Q: The target is a C-type lysozyme inhibitor domain-containing protein from Rhodobacterales: MRSKLLCFLAFAPVVGHAECLPPETQALSCTLPSGGHLELCWTPQNARLAFDKEPGVPAEVSVPLGNVTGLTAADWASSTLRGVGAGYEVYVSGQVAGMNLIRDGGGTSSYTCATGTVNGSLAELNEAALYAPASKEN

The starting minibinder is: GGYYEFDAVVAFLKPDENGKIVRRREPIDFFIAKENLGGLTEPMDIAKAVKSMLEELFNVEVVHLKMRELN

The predicted pose of the binder on its target:
């Protein structure tokens, strides 16, 4: 009896969306239009933002937690990650959430979460960032 | 009428006792009457304007700002 192991292997790789990985804490996540994903994750050391620039085109930025600026009010908040050459402003206001990529040379790209897909909040991240040492030098 | 209350943390550079420049963080609290906001009504716009005003007037970086409406 011969074993016929025909390996038609290698299905196309699964398109991965960003996820928070232990020991990261999720701050905010949502689905972007066209099915992309936006995920903001953090540890006491850094914040990591993963998102789709375009459908199927992932992007990621990671900054020290002290490079996060938090703005908080009763019904909205934002966490801005200071990257190289740009700020990444993640915001939530009621049911509306998203991210603004604000380039130092000018120009803003905006990413709005699909309605009803927003999970999490920015309050814990903003409070943790308040006590984190800033990125270098002072 | 009414007010917005702000709790902020600002950062600025200051020499320590040995002359080394270090980054200090200080909490500040203040209120702004709604009529003094130049017609801004959206909370996010108000918070961003107040952040910019603090940074320009006091040469500080706002690293945290919490805003609360008082009616």
């Amino acid at each position: 009896m011969r074993s016929k192991l025909l390996c038609f292997l290698a299905f196309a790789p699964v398109v991965g969306h960003a996820e928070c990985l232990p020991p990261e804490t999720q701050a905010l996540s949502c689905t972007l239009p066209s099915g992309g994903h936006l995920e903001l994750c953090w540890t006491p050391q850094n914040a990591r933002l993963a998102f789709d620039k375009e459908p199927g085109v992932p992007a990621e930025v990671s900054v020290p937690l002290g490079n996060v600026t938090g703005l908080t009010a009763a019904d909205w908040a934002s966490s801005t990650l200071r990257g190289v050459g740009a700020g990444y402003e993640v915001y939530v206001s009621g049911q509306v959430a998203g991210m603004n990529l604000i380039r130092d040379g000018g120009g803003t790209s905006s990413y709005t979460c699909a309605t009803g897909t927003v999970n999490g909040s920015l309050a814990e991240l903003n409070e943790a960032a308040l006590y984190a040492p800033a990125s270098k030098e002072n | 009428g009414g007010y917005y209350e702000f709790d902020a943390v600002v950062a600025f550079l200051k020499p320590d006792e040995n002359g080394k420049i270090v980054r200090r963080r200080e909490p500040i609290d203040f209120f702004i009457a709604k009529e003094n906001l130049g017609g801004l009504t959206e909370p996010m716009d108000i918070a961003k304007a107040v952040k910019s005003m603090l940074e320009e007037l006091f040469n500080v970086e706002v690293v945290h700002l919490k805003m609360r409406e008082l009616n």

A: All structures and binding effects here are computed by a model rather than measured.

Q: What does Val63Ser do to the binder?

A: Predicted binding is reduced. Val63, in the binder's third strand, makes a backbone hydrogen bond with target Gly70, while the mutant has no reliable placement. Serine could make that bond too, so its lower strand preference or greater polarity may be responsible.

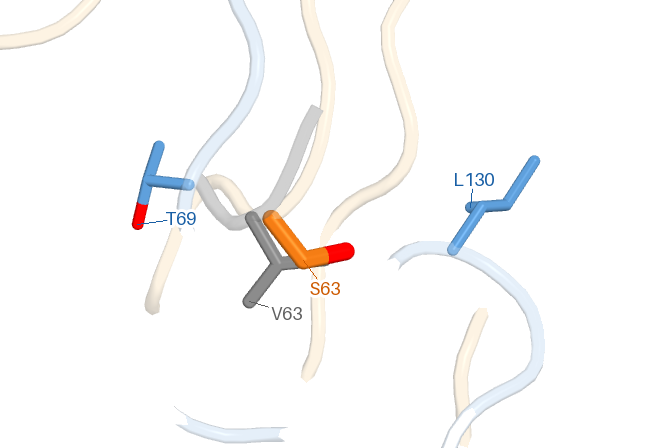
Val63Ser beside target Thr69 and Leu130, with the old side chain gray, the new one orange and target residues blue. The close-ups each come from a single predicted structure, whose polar contacts are dashed; the text follows the consensus of the predictions, so the two can differ.

Q: What about Met44Pro + Lys66Ser?

A: This mutant comes out ahead and becomes the current lead. In the binder's helix, Pro44 keeps methionine's contact with target Trp76, Pro43 gains target Ala73 and Ala74, and Lys48 replaces Ala47 against Trp76. In the third strand, position 66 still only grazes target Thr72, and His64 loses target Asn126. The helix may sit better, but neither mutation can be credited alone.

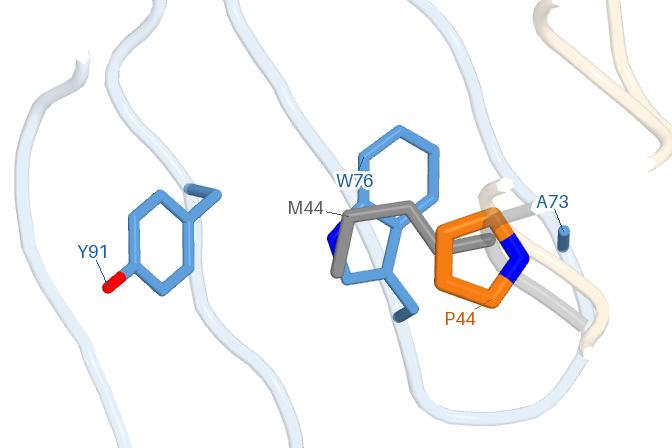
Met44Pro with target Ala73, Trp76 and Tyr91.

Q: How does Leu65Pro compare with that lead?

A: It is predicted to bind far more weakly. Binder Leu65 rests against target Leu71 and forms backbone hydrogen bonds with target Gly70 and Thr72. Proline lacks the amide hydrogen used in strand pairing, which could explain why no convincing complex emerges.

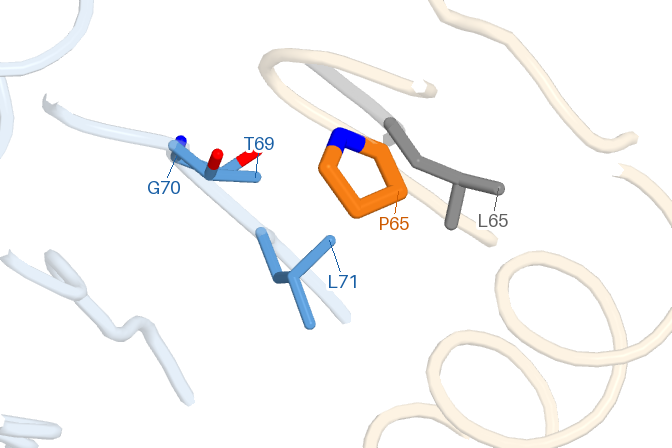
Leu65Pro overlaid on the earlier pose, with target Thr69, Gly70 and Leu71.

Q: And Val9Ser?

A: The predicted effect is negative. Val9, in the binder's first strand, lies against target Leu130, which serine hardly reaches, so hydrophobic packing is probably lost. Binder Pro43 also loses target Ala73 and Ala74, although binder His64 regains target Asn126.

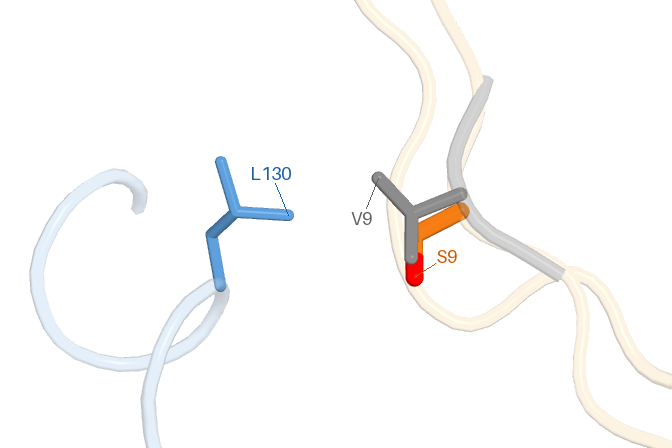
Val9Ser next to target Leu130.

Q: What happens with Ala47Glu + Leu65Tyr?

A: Predicted binding is greatly reduced, and the binder's placement becomes uncertain. In the current lead, Ala47 just brushes target Ala73, and Leu65 meets target Leu71. A charge or a bulky ring may fit poorly on this nonpolar surface, but their effects cannot be separated.

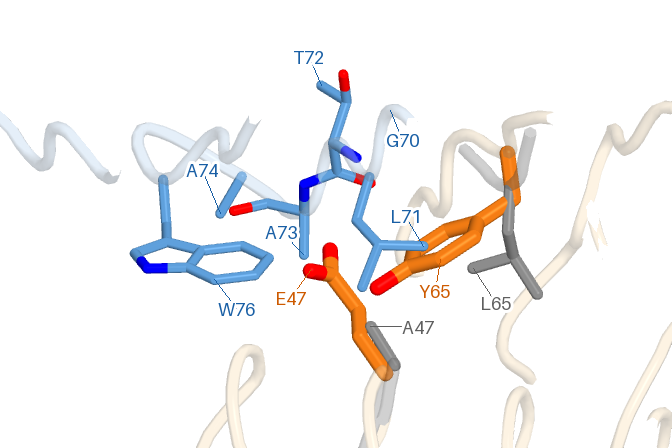
Ala47Glu + Leu65Tyr on the earlier pose, with target Gly70 through Ala74 and Trp76.

Q: How does Arg23Glu + Met67Phe fare?

A: It comes out behind in the prediction. In the binder's second strand, Arg23 skims target Lys136, whereas glutamate settles against target Ala134. Phe67 keeps methionine's backbone bond to target Thr72 and its contact with Ala73. The binder's helix also trades contacts with target Ala73 and Ala74 for new ones with Leu71 and Trp76. None of this clearly explains the loss.

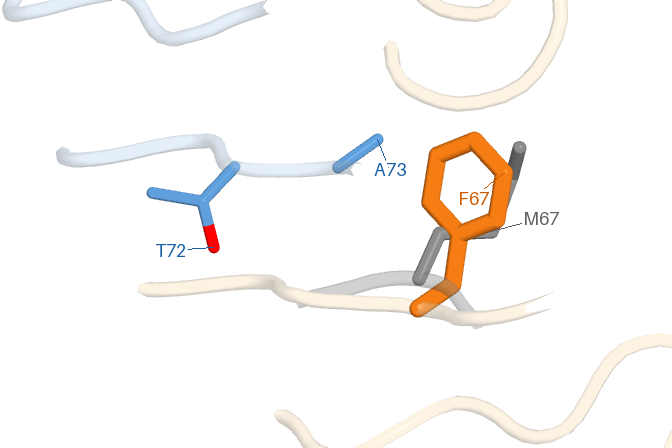
Met67Phe beside target Thr72 and Ala73.

Q: What does Ala47Tyr + Ser66His give?

A: The predicted effect is strongly negative. The small original side chains only lightly touch target Ala73 and Thr72, respectively, and the mutant cannot be placed with confidence. Either ring could cause crowding.

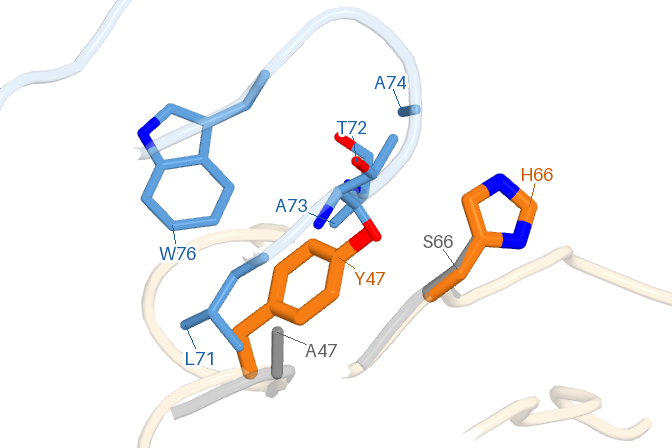
Ala47Tyr + Ser66His on the earlier pose, with target Leu71 through Ala74 and Trp76.

Q: And His64Phe?

A: Predicted binding is greatly improved, making this the current lead. From the binder's third strand, both rings contact target Gly70 and Leu130. Since the partners stay the same, the gain probably comes from chemistry: phenylalanine offers that leucine a broad nonpolar face, with no ring nitrogens to pull out of water.

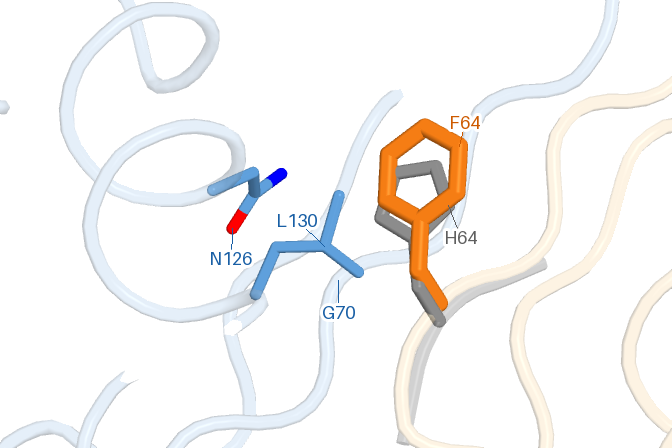
His64Phe with target Gly70, Asn126 and Leu130.

Q: What about Phe64Leu at the same position?

A: That mutant falls far behind in the prediction. Phenylalanine covers target Gly70 and Leu130, while leucine yields no dependable complex. Hydrophobicity alone therefore seems insufficient, and the flat ring shared by histidine and phenylalanine probably matters.

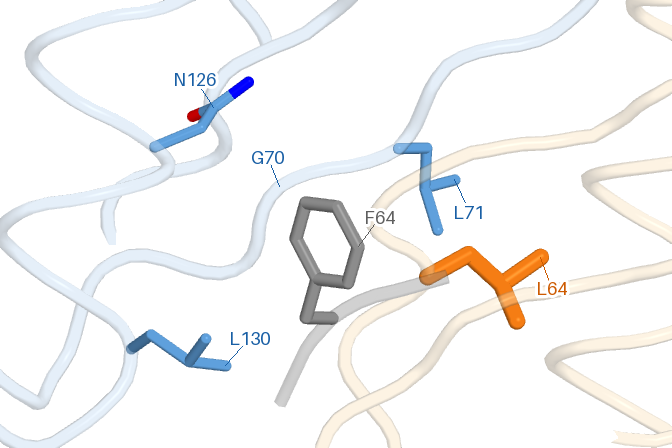
Phe64Leu on the earlier pose, with target Gly70, Leu71, Asn126 and Leu130.

Q: What does Ala47Leu do?

A: It is predicted to bind more tightly and becomes the current lead. Where alanine scarcely reaches target Ala73, leucine extends from the helix to target Leu71, Thr72 and Trp76. Filling this largely hydrophobic space apparently outweighs the contacts that binder Pro43, Lys48 and Lys51 lose with target Ala74, Trp76 and Leu71, respectively.

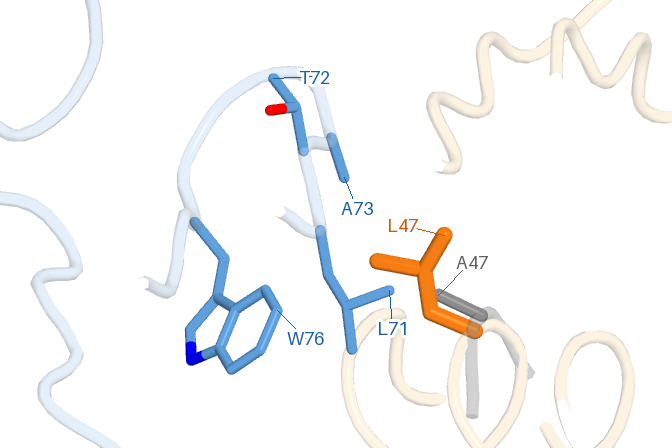
Ala47Leu among target Leu71, Thr72, Ala73 and Trp76.

Q: How about Val62Tyr?

A: Predicted binding is reduced. In the binder's third strand, tyrosine leans on target Thr69, which valine only grazes. Binder Arg23 gains a hydrogen bond to the backbone of target Ala132, and binder Arg25 meets target Tyr131, while Pro43 loses target Ala73. These contacts offer no clear reason for the decline.

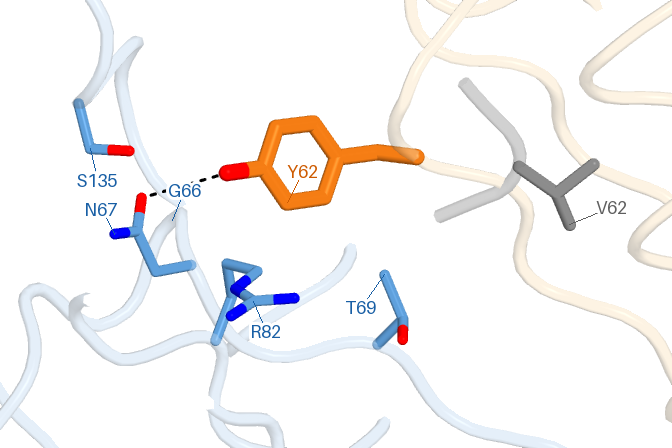
Val62Tyr with target Gly66, Asn67, Thr69, Arg82 and Ser135.

Q: What is the effect of Arg23Val?

A: Predicted binding is essentially unchanged, so the current lead keeps arginine. Both side chains touch target Ala134, suggesting that this contact needs no positive charge.

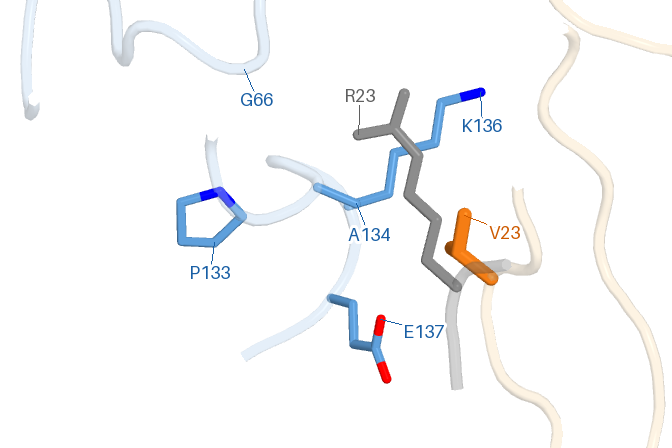
Arg23Val near target Pro133, Ala134, Lys136 and Glu137.

Q: And Leu47Asn + Leu65His?

A: This mutant is predicted to bind much more weakly, with no trustworthy placement. Both binder leucines press against target Leu71, and Leu47 also reaches target Thr72 and Trp76. Polar replacements likely disrupt this hydrophobic cluster, though each mutation's share is unknown.

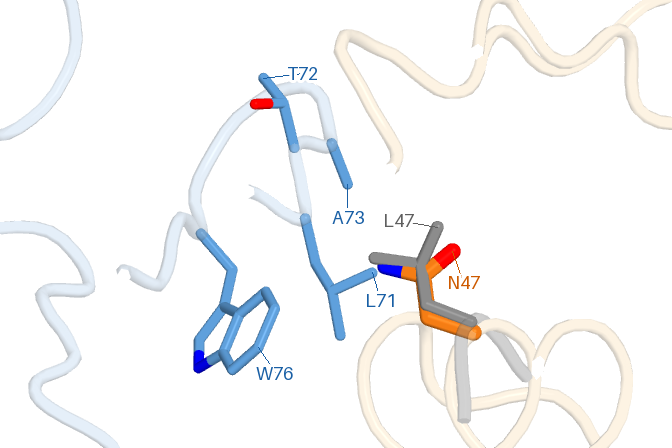
Leu47Asn on the earlier pose, with target Leu71, Thr72, Ala73 and Trp76.

Q: How does Ile21Gln compare?

A: It comes out about level in the prediction and is not kept. In the binder's second strand, isoleucine brushes target Asn138, and glutamine is similarly peripheral beside target Glu137 and Asn138. Binder Leu65 loses its contact with target Leu71 at no evident cost.

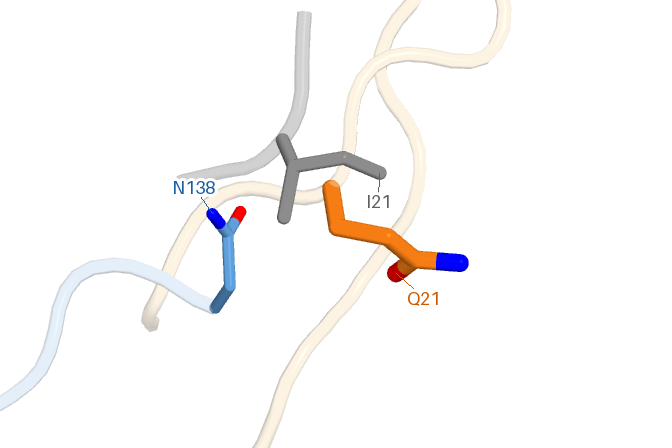
Ile21Gln beside target Asn138.

Q: What happens with Lys48Tyr + Val63Thr?

A: Predicted binding is sharply reduced, leaving no well-defined complex. Tyrosine cannot reproduce the salt bridge from binder Lys48 to target Glu89, and threonine adds polarity where binder Val63 pairs with target Gly70. The serine result also suggests that position 63 prefers a nonpolar side chain, but either mutation could be responsible here.

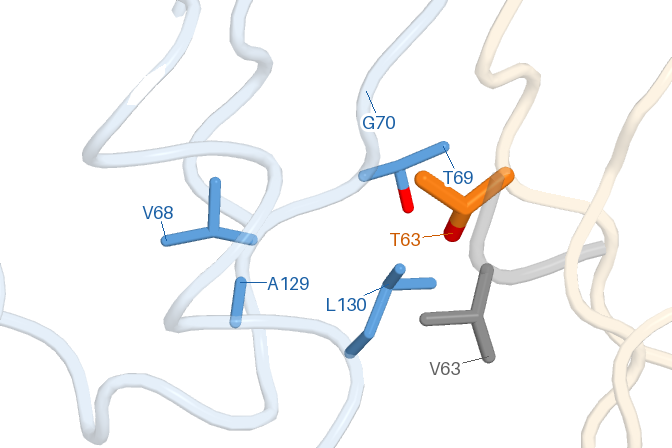
Val63Thr on the earlier pose, with target Val68, Thr69, Gly70, Ala129 and Leu130.

Q: What about Arg23His?

A: The predicted effect is roughly neutral, and the current lead stands. Histidine keeps arginine's contact with target Ala134 and adds target Glu137, again pointing to a tolerant position.

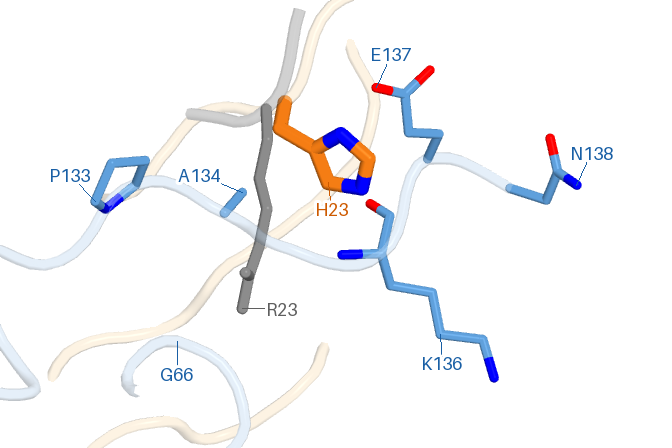
Arg23His near target Pro133, Ala134, Lys136, Glu137 and Asn138.

Q: Which design is best overall?

A: The one carrying Met44Pro + Ala47Leu + His64Phe + Lys66Ser, which has a confidently modelled interface and is predicted to bind far more tightly than the start: GGYYEFDAVVAFLKPDENGKIVRRREPIDFFIAKENLGGLTEPPDILKAVKSMLEELFNVEVVFLSMRELN

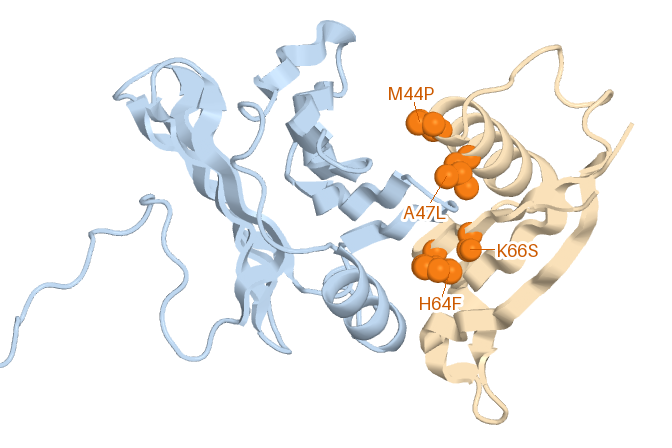
The final complex, with the target pale blue, the binder pale orange and side chains that differ from the start as orange spheres.

Q: What does this target want from a binder?

A: The predictions favor a binder strand whose Val63, Leu65 and Met67 pair through their backbones with target Gly70 and Thr72. Around it, they favor nonpolar packing: an aromatic Phe64 and a compact Val9 against target Leu130, and an aliphatic Leu47 against target Leu71 and Trp76. The best design also sets Pro44 on target Trp76, pairs Lys48 with target Glu89, and hydrogen-bonds Arg25 to the backbone of target Leu130 and Ala132, though no mutant isolates those contributions.

Binder positions 21 and 23 appear tolerant. The predictions argue against proline at 65, serine at 9 or 63, leucine at 64 and tyrosine at 62. Polar or aromatic replacements at 47 and 65 also look unfavorable, although that evidence comes only from paired mutations.